Target, a VOC family protein from Bacillota: MFLYELMLYVDEPRRVAEFWKKNFGFLENVTEEGGLFKIELRPHQLAETKIILFERAIIAELEPELDLATPSLLFAVPKGELDALYEKVKANGEVVNPPMTTPDGMRVFNFADPEGRYFAVREME

Starting nanobody: QVQLQESGGGLVAAGGSLRLSCAASGNIFGINTYGWYRQAPGKERELVASISSGGSTNYADSVKGRFTISRDNAKNTVYLAMASLKPEDTAVYYCAADESWLKGSNSPKHFGGVYWGQGTQVTVSS

Co-folded model of the target and the binder:
Amino acid sequence: MFLYELMLYVDEPRRVAEFWKKNFGFLENVTEEGGLFKIELRPHQLAETKIILFERAIIAELEPELDLATPSLLFAVPKGELDALYEKVKANGEVVNPPMTTPDGMRVFNFADPEGRYFAVREME
Amino acid sequence: QVQLQESGGGLVAAGGSLRLSCAASGNIFGINTYGWYRQAPGKERELVASISSGGSTNYADSVKGRFTISRDNAKNTVYLAMASLKPEDTAVYYCAADESWLKGSNSPKHFGGVYWGQGTQVTVSS
């Protein structure tokens, strides 16, 4: 299991991206879909963990109940390992939902830690 | 926020056809993929069809060749045309909208980054 995406909600995504690129040499990839864009930042080409920058004002409008002061975390496990992980978490903790396939084909479940923080785990392809 | 309203469910004889509609409203510009799910009594909700913003489609094996998903971007509406219906297709059908970019949200209302409609019942009589 590894941290796959760390999502930050920032006022000026391009300005923040330039900070990481200029000071730390991060690699940038910009994706735009449906009038939204996100900036993916990786420390190097082989890095599996990504920082994702979203524009705070847009996300606040889309998701008014989301806590934008804290990062969102998406974890990943290898293909074929999600169901076994779910059963382990269900036996020892609080699951929000069983594994589901999203409309774009990603297998995922959400869970809460003992203090009520929510996280997601996806299965890699 | 996104609201999804399904319609077009009902009772139909085996071999018959139905067309489900899902009208999307609210702040929908973050949605890149829509899906139709179904849930039979005592079973888990399963994805039956999906369509991306670019028009790419995917189908569950159990409905391939019988179901067609489509979308009308001008009306913000997604359709599921169901033909050659079988009693095994009896379920509550749910429209879903995927904010695949917001996985790992700290809100339980959007687990997996998916919004749900209220569902529409499809009953296929033998």
């Amino acid at each position: 299991m590894f941290l796959y995406e760390l999502m930050l909600y920032v006022d000026e995504p391009r300005r923040v991206a330039e900070f990481w690129k200029k000071n730390f040499g991060f690699l940038e990839n910009v994706t735009e879909e449906g009038g939204l864009f996100k900036i993916e930042l990786r420390p190097h080409q082989l890095a599996e963990t990504k920082i994702i920058l979203f524009e705070r004002a847009i996300i606040a409008e889309l998701e008014p109940e989301l806590d934008l002061a804290t990062p969102s975390l998406l974890f990943a496990v290898p293909k074929g390992e999600l169901d076994a992980l779910y059963e382990k978490v269900k036996a020892n903790g609080e699951v929000v939902n069983p594994p589901m396939t999203t409309p774009d084909g990603m297998r995922v479940f959400n869970f809460a830690d003992p203090e009520g923080r929510y996280f997601a785990v996806r299965e890699m392809e | 926020q996104v609201q999804l309203q399904e319609s077009g469910g009902g009772l139909v004889a085996a071999g018959g056809s139905l067309r489900l509609s899902c009208a999307a409203s609210g702040n929908i510009f973050g949605i890149n993929t829509y899906g139709w799910y179904r849930q039979a009594p005592g079973k888990e909700r399963e994805l039956v069809a999906s369509i991306s913003s670019g028009g790419s489609t995917n189908y569950a094996d159990s409905v391939k060749g019988r179901f067609t998903i489509s979308r009308d971007n001008a009306k913000n509406t997604v359709y599921l045309a169901m033909a050659s219906l079988k009693p095994e297709d009896t379920a509550v059908y749910y429209c879903a909208a995927d904010e695949s970019w917001l996985k790992g949200s700290n809100s339980p209302k959007h687990f997996g980054g998916v919004y749900w409609g209220q569902g529409t019942q499809v009953t296929v009589s033998s």

The site spans the target's strands, a helix bearing I58, I59 and L62, and loops carrying E63, P103 and D104. Numbering is sequential along each chain, not by antibody convention. All structures and binding effects here are computed, and only experiments could confirm them.

What do S100L, K103R and Y115D in CDR3 do to the starting nanobody?

Prediction: The mutant scores below the start, which remains the working design. R103 gains a salt bridge to target D104, but L100 only grazes the surface and D115 loses tyrosine's hydrogen bond to target E63, a possible cost.

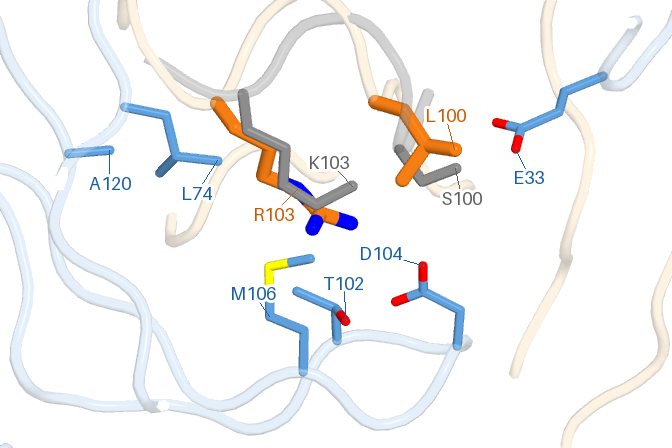
K103R and S100L near target E33, D104 and M106, with old side chains gray, new ones orange and target residues blue. Only one of the repeated predictions is pictured each time, with dashes for its possible hydrogen bonds; the text goes by what most predictions agree on, which may be fewer bonds.

How about K103L with P108L, both in CDR3?

Prediction: Predicted affinity decreases sharply. K103 lay against target L74, T102 and M106, and P108 against target Y118. The mutant cannot be placed reliably, so its contacts are unknown.

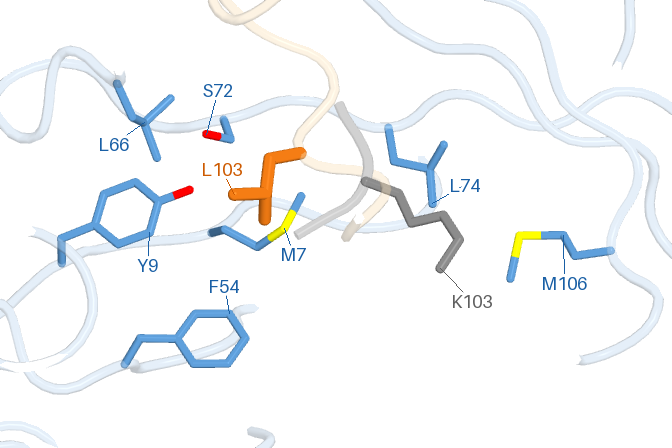
K103L near target L74 and M106.

What if K103R is paired with F111Y in CDR3?

Prediction: The predicted effect is positive, and this becomes the working design. Arginine keeps lysine's packing while adding a hydrogen bond to target T102 and a salt bridge to target D104. Y111 trades target M100 for V96. Charge pairing plausibly helps, though either substitution could contribute.

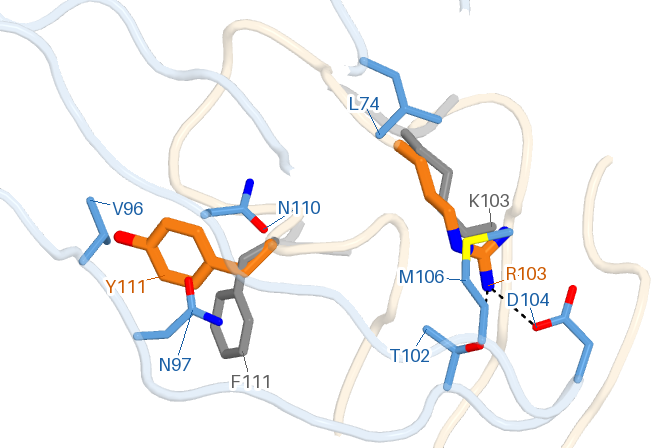
K103R and F111Y near target V96, T102 and D104.

What follows from G30N in CDR1 with D98T and G112K in CDR3?

Prediction: The set is predicted to be very damaging, and yields no dependable pose. D98 touched target P103, and G112 made a backbone hydrogen bond to target N110, where lysine may not fit.

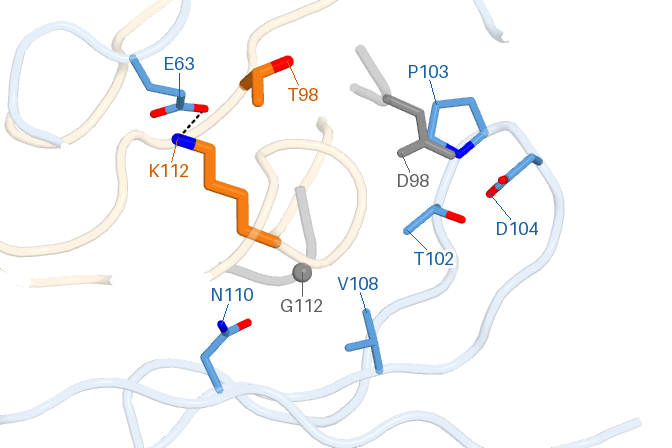
G112K and D98T near target P103 and N110.

How does R103M alone compare?

Prediction: It scores below the working design. Methionine rests against target L74, M106 and V108 but loses the polar links to T102 and D104, suggesting that this position benefits from more than hydrophobic packing.

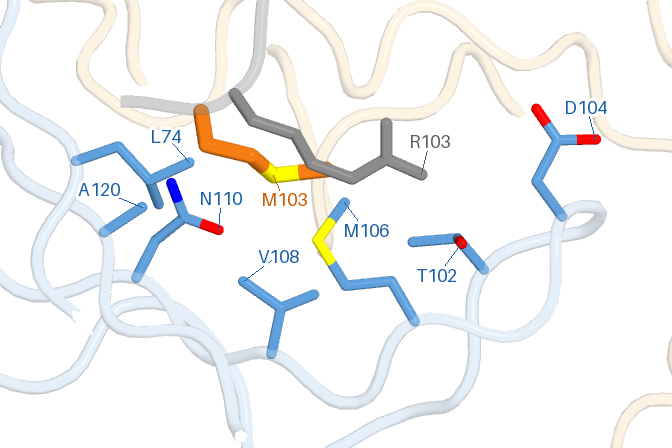
R103M near target T102, D104 and M106.

What happens with N32S in CDR1 plus W101F and S105A in CDR3?

Prediction: Predicted affinity increases, and all three are kept. F101 covers the same target residues as tryptophan: L36, F54, I59, L62 and E63. S32 meets target E33 and A105 meets target L66, where their predecessors made little contact. A closer fit may explain the joint gain.

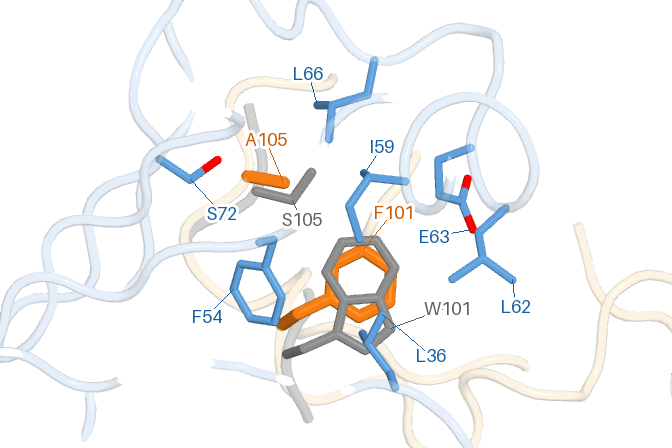
W101F and S105A near target F54, L62 and L66.

And F101I, L102E and V114I, all in CDR3?

Prediction: The mutant is much less likely to bind, by the model. I101 loses target L62 and E63, while I114 swaps target M100 for P103. E102 sets a negative charge beside target E63, so repulsion may compound the lost packing.

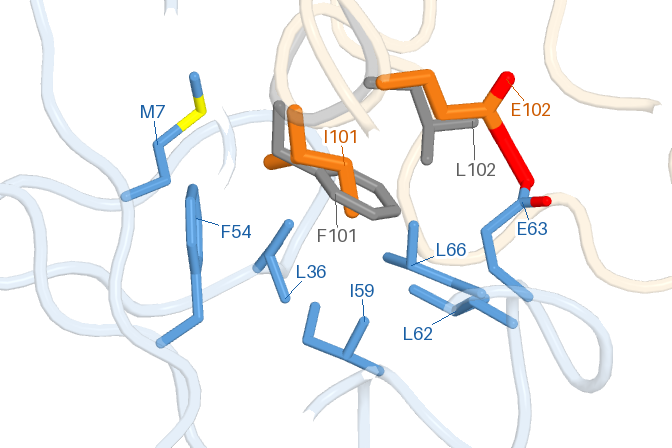
F101I and L102E near target F54, L62 and E63.

What do F29L, S52T and D98E, one in each CDR, do together?

Prediction: The predicted effect is strongly negative. F29 contacted target G35, I58 and L62, D98 touched target P103, and S52 had no stable partner. The new pose is too uncertain to reveal a cause.

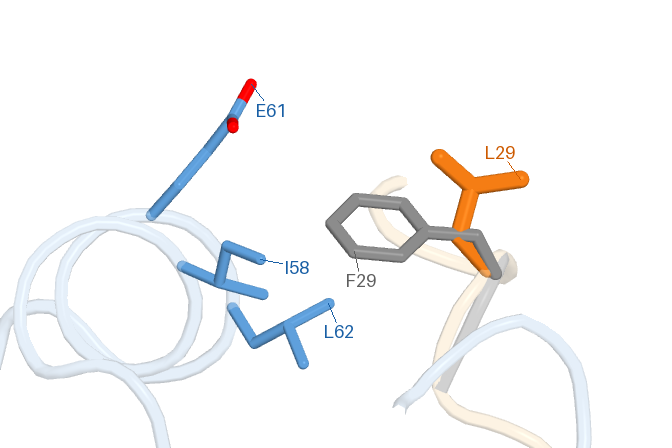
F29L, laid onto the earlier design's pose, near target I58, E61 and L62.

How do R103I and G112R fare in CDR3?

Prediction: They score far below the working design, without a trustworthy pose. Isoleucine cannot reproduce the salt bridge to target D104, and a bulky R112 may disturb the backbone bond to target N110.

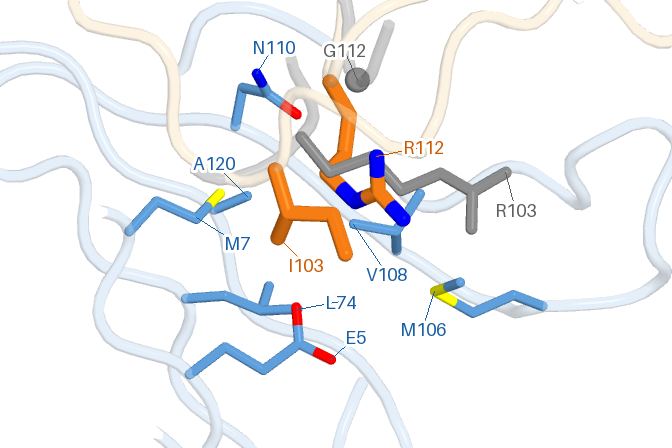
R103I and G112R near target M106 and N110.

What does A105Y do in CDR3?

Prediction: Predicted affinity decreases greatly. Alanine sat against target L66, whereas tyrosine reaches target S72, L74 and A120. The nanobody shifts, and its F29, S32 and L47 lose contacts, suggesting that the ring is too large for the original fit.

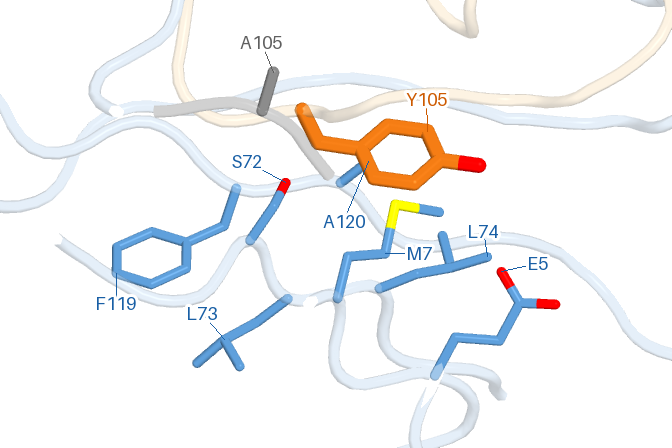
A105Y near target S72, L74 and A120.

What about F101M, N106W and G112N in CDR3?

Prediction: Together they are predicted to be highly damaging. M101 moves off target F54 and the helix toward E33 and K38. W106 loses a hydrogen bond to target Y118, and N112 loses one to target N110. Any of these could matter.

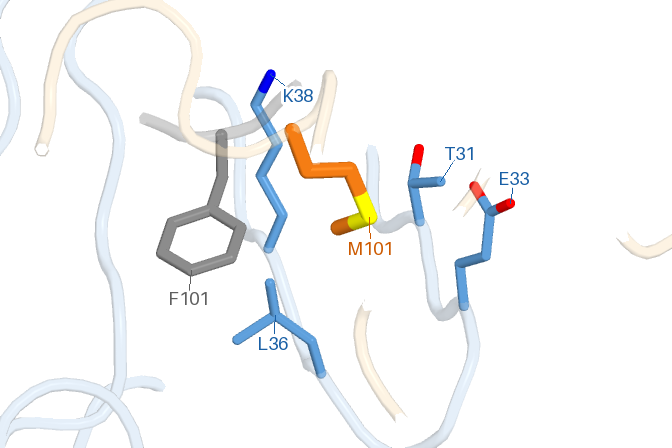
F101M, with the old binder laid onto the new pose, near target E33, L36 and K38.

How does F29L in CDR1 behave by itself?

Prediction: It scores above the working design and is carried forward. Leucine settles against target G35 and L36 instead of I58 and L62. Its backbone bond to target G35 goes, but binder G30 gains one to target G34, perhaps seating the loop better. A losing combination can evidently hide a useful substitution.

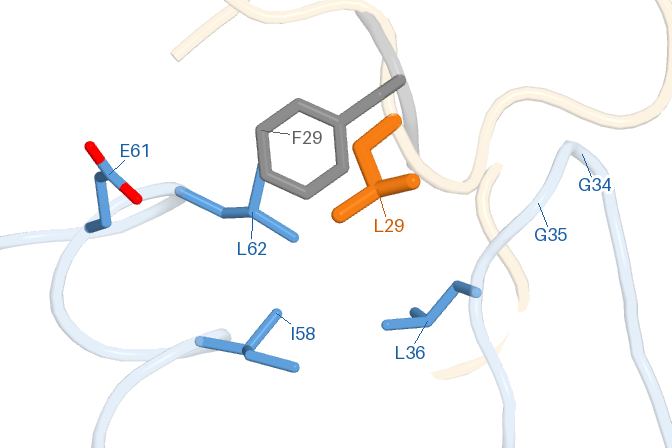
F29L near target G34, G35 and L36.

Does the same exchange in CDR3, F101L, help or hurt?

Prediction: The predicted effect is negative. Leucine retains target L36 and F54 but trades I59, L62, E63 and L66 for E33 and K38. An aromatic ring seems better at spanning this largely hydrophobic patch.

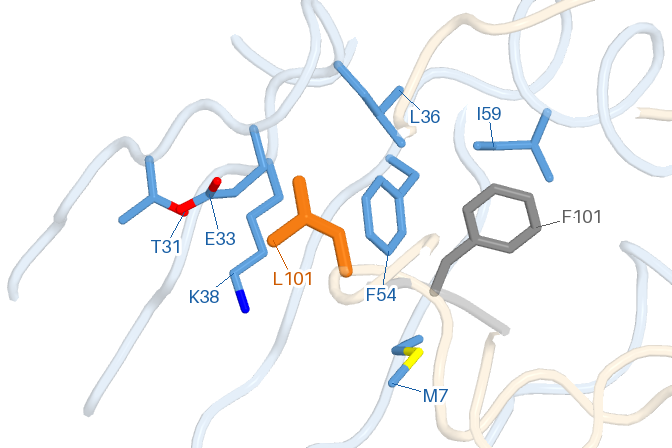
F101L near target L36, K38 and F54.

What comes of D98E, E99P and Y111D in CDR3?

Prediction: The trio is predicted to be advantageous and joins the working design. The longer E98 adds hydrogen bonds to target T102 and the D104 backbone, and binder S32 and T33 also bond to target D104. P99, like the glutamate before it, offers little contact, and D111 retains only target N97. The new bonds may outweigh both charge repulsion near target D104 and binder R103's loss of target T102.

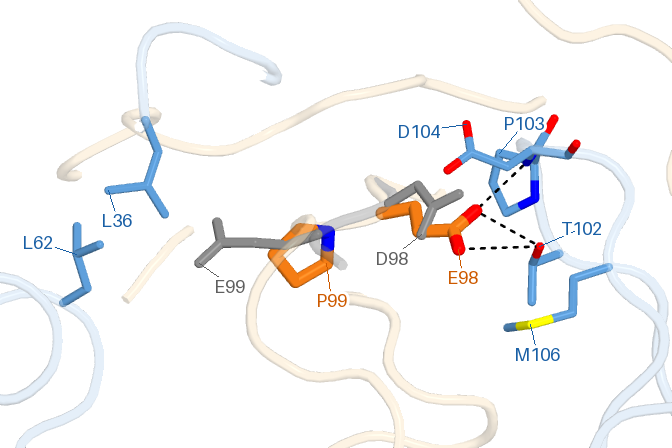
D98E and E99P near target T102, P103 and D104.

What is the effect of Y34F in CDR1 with G104Y in CDR3?

Prediction: By the model, binding becomes far less likely. Either ring at position 34 merely brushes target P103. Y104 reaches target E5, M7, S72 and L74 but gives up glycine's backbone pairing with target L73, which may matter more.

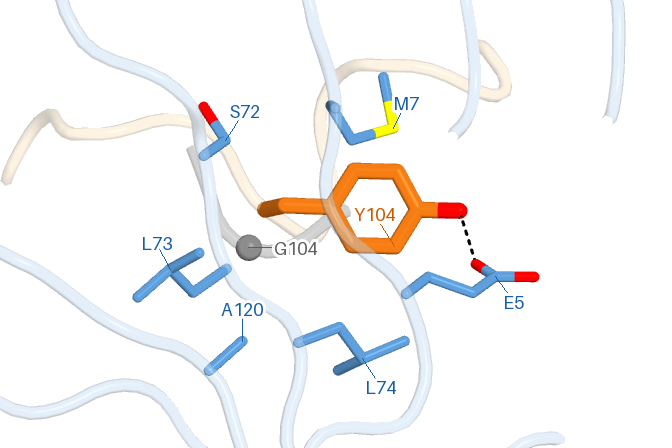
G104Y near target E5, S72 and L73.

How does I31V in CDR1 compare?

Prediction: It scores far below the working design. Isoleucine only skimmed target G34, while valine contacts target E33 and L36. Binder Q1, N27 and L29 lose contacts, hinting at a rearranged loop, but the size of the drop is not well explained.

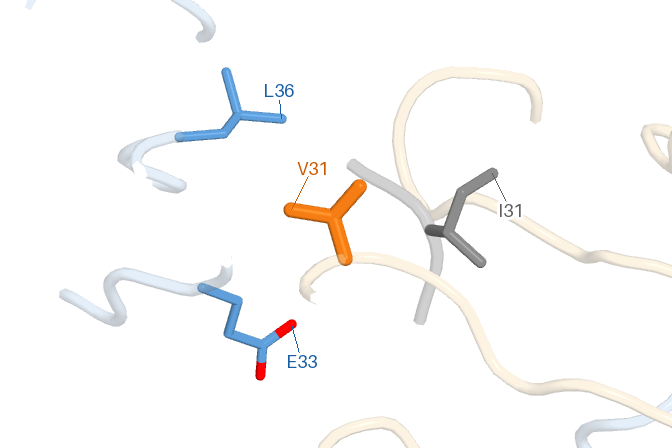
I31V, with the old binder laid onto the new pose, near target E33 and L36.

The best design carries F29L, N32S, D98E, E99P, W101F, K103R, S105A and F111D, and its predicted affinity is far above that of the start.

Its sequence: QVQLQESGGGLVAAGGSLRLSCAASGNILGISTYGWYRQAPGKERELVASISSGGSTNYADSVKGRFTISRDNAKNTVYLAMASLKPEDTAVYYCAAEPSFLRGANSPKHDGGVYWGQGTQVTVSS

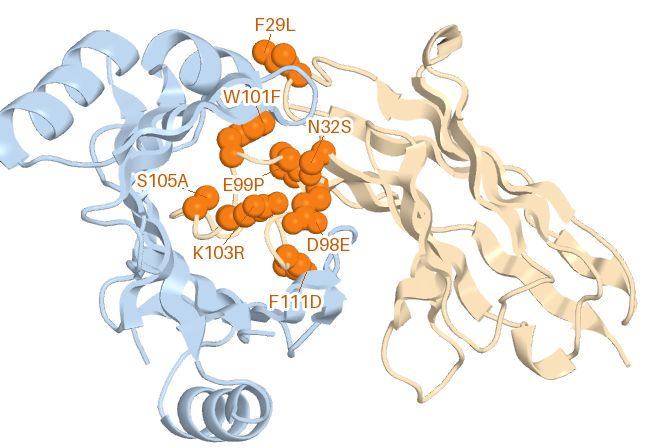
The final complex, with the target pale blue, the binder pale orange and side chains that differ from the start as orange spheres.

The predictions favor an aromatic residue at binder position 101, covering target L36, F54 and the helix, with leucine at binder position 29 nearby. Around target D104, they favor a salt bridge from binder R103 and hydrogen bonds from binder S32, T33 and E98. The best design also keeps framework Y37, L47 and W116 against the target's M100 to P103 stretch, and binder H110 and Y115 bonded to target E63.

In the binder, the predictions argue against leucine at 101, methionine at 103, a bulky ring at 105 and shortening I31. Replacing G104 or G112, or putting an acid at 102, also looks unfavorable, although that evidence comes only from combined substitutions.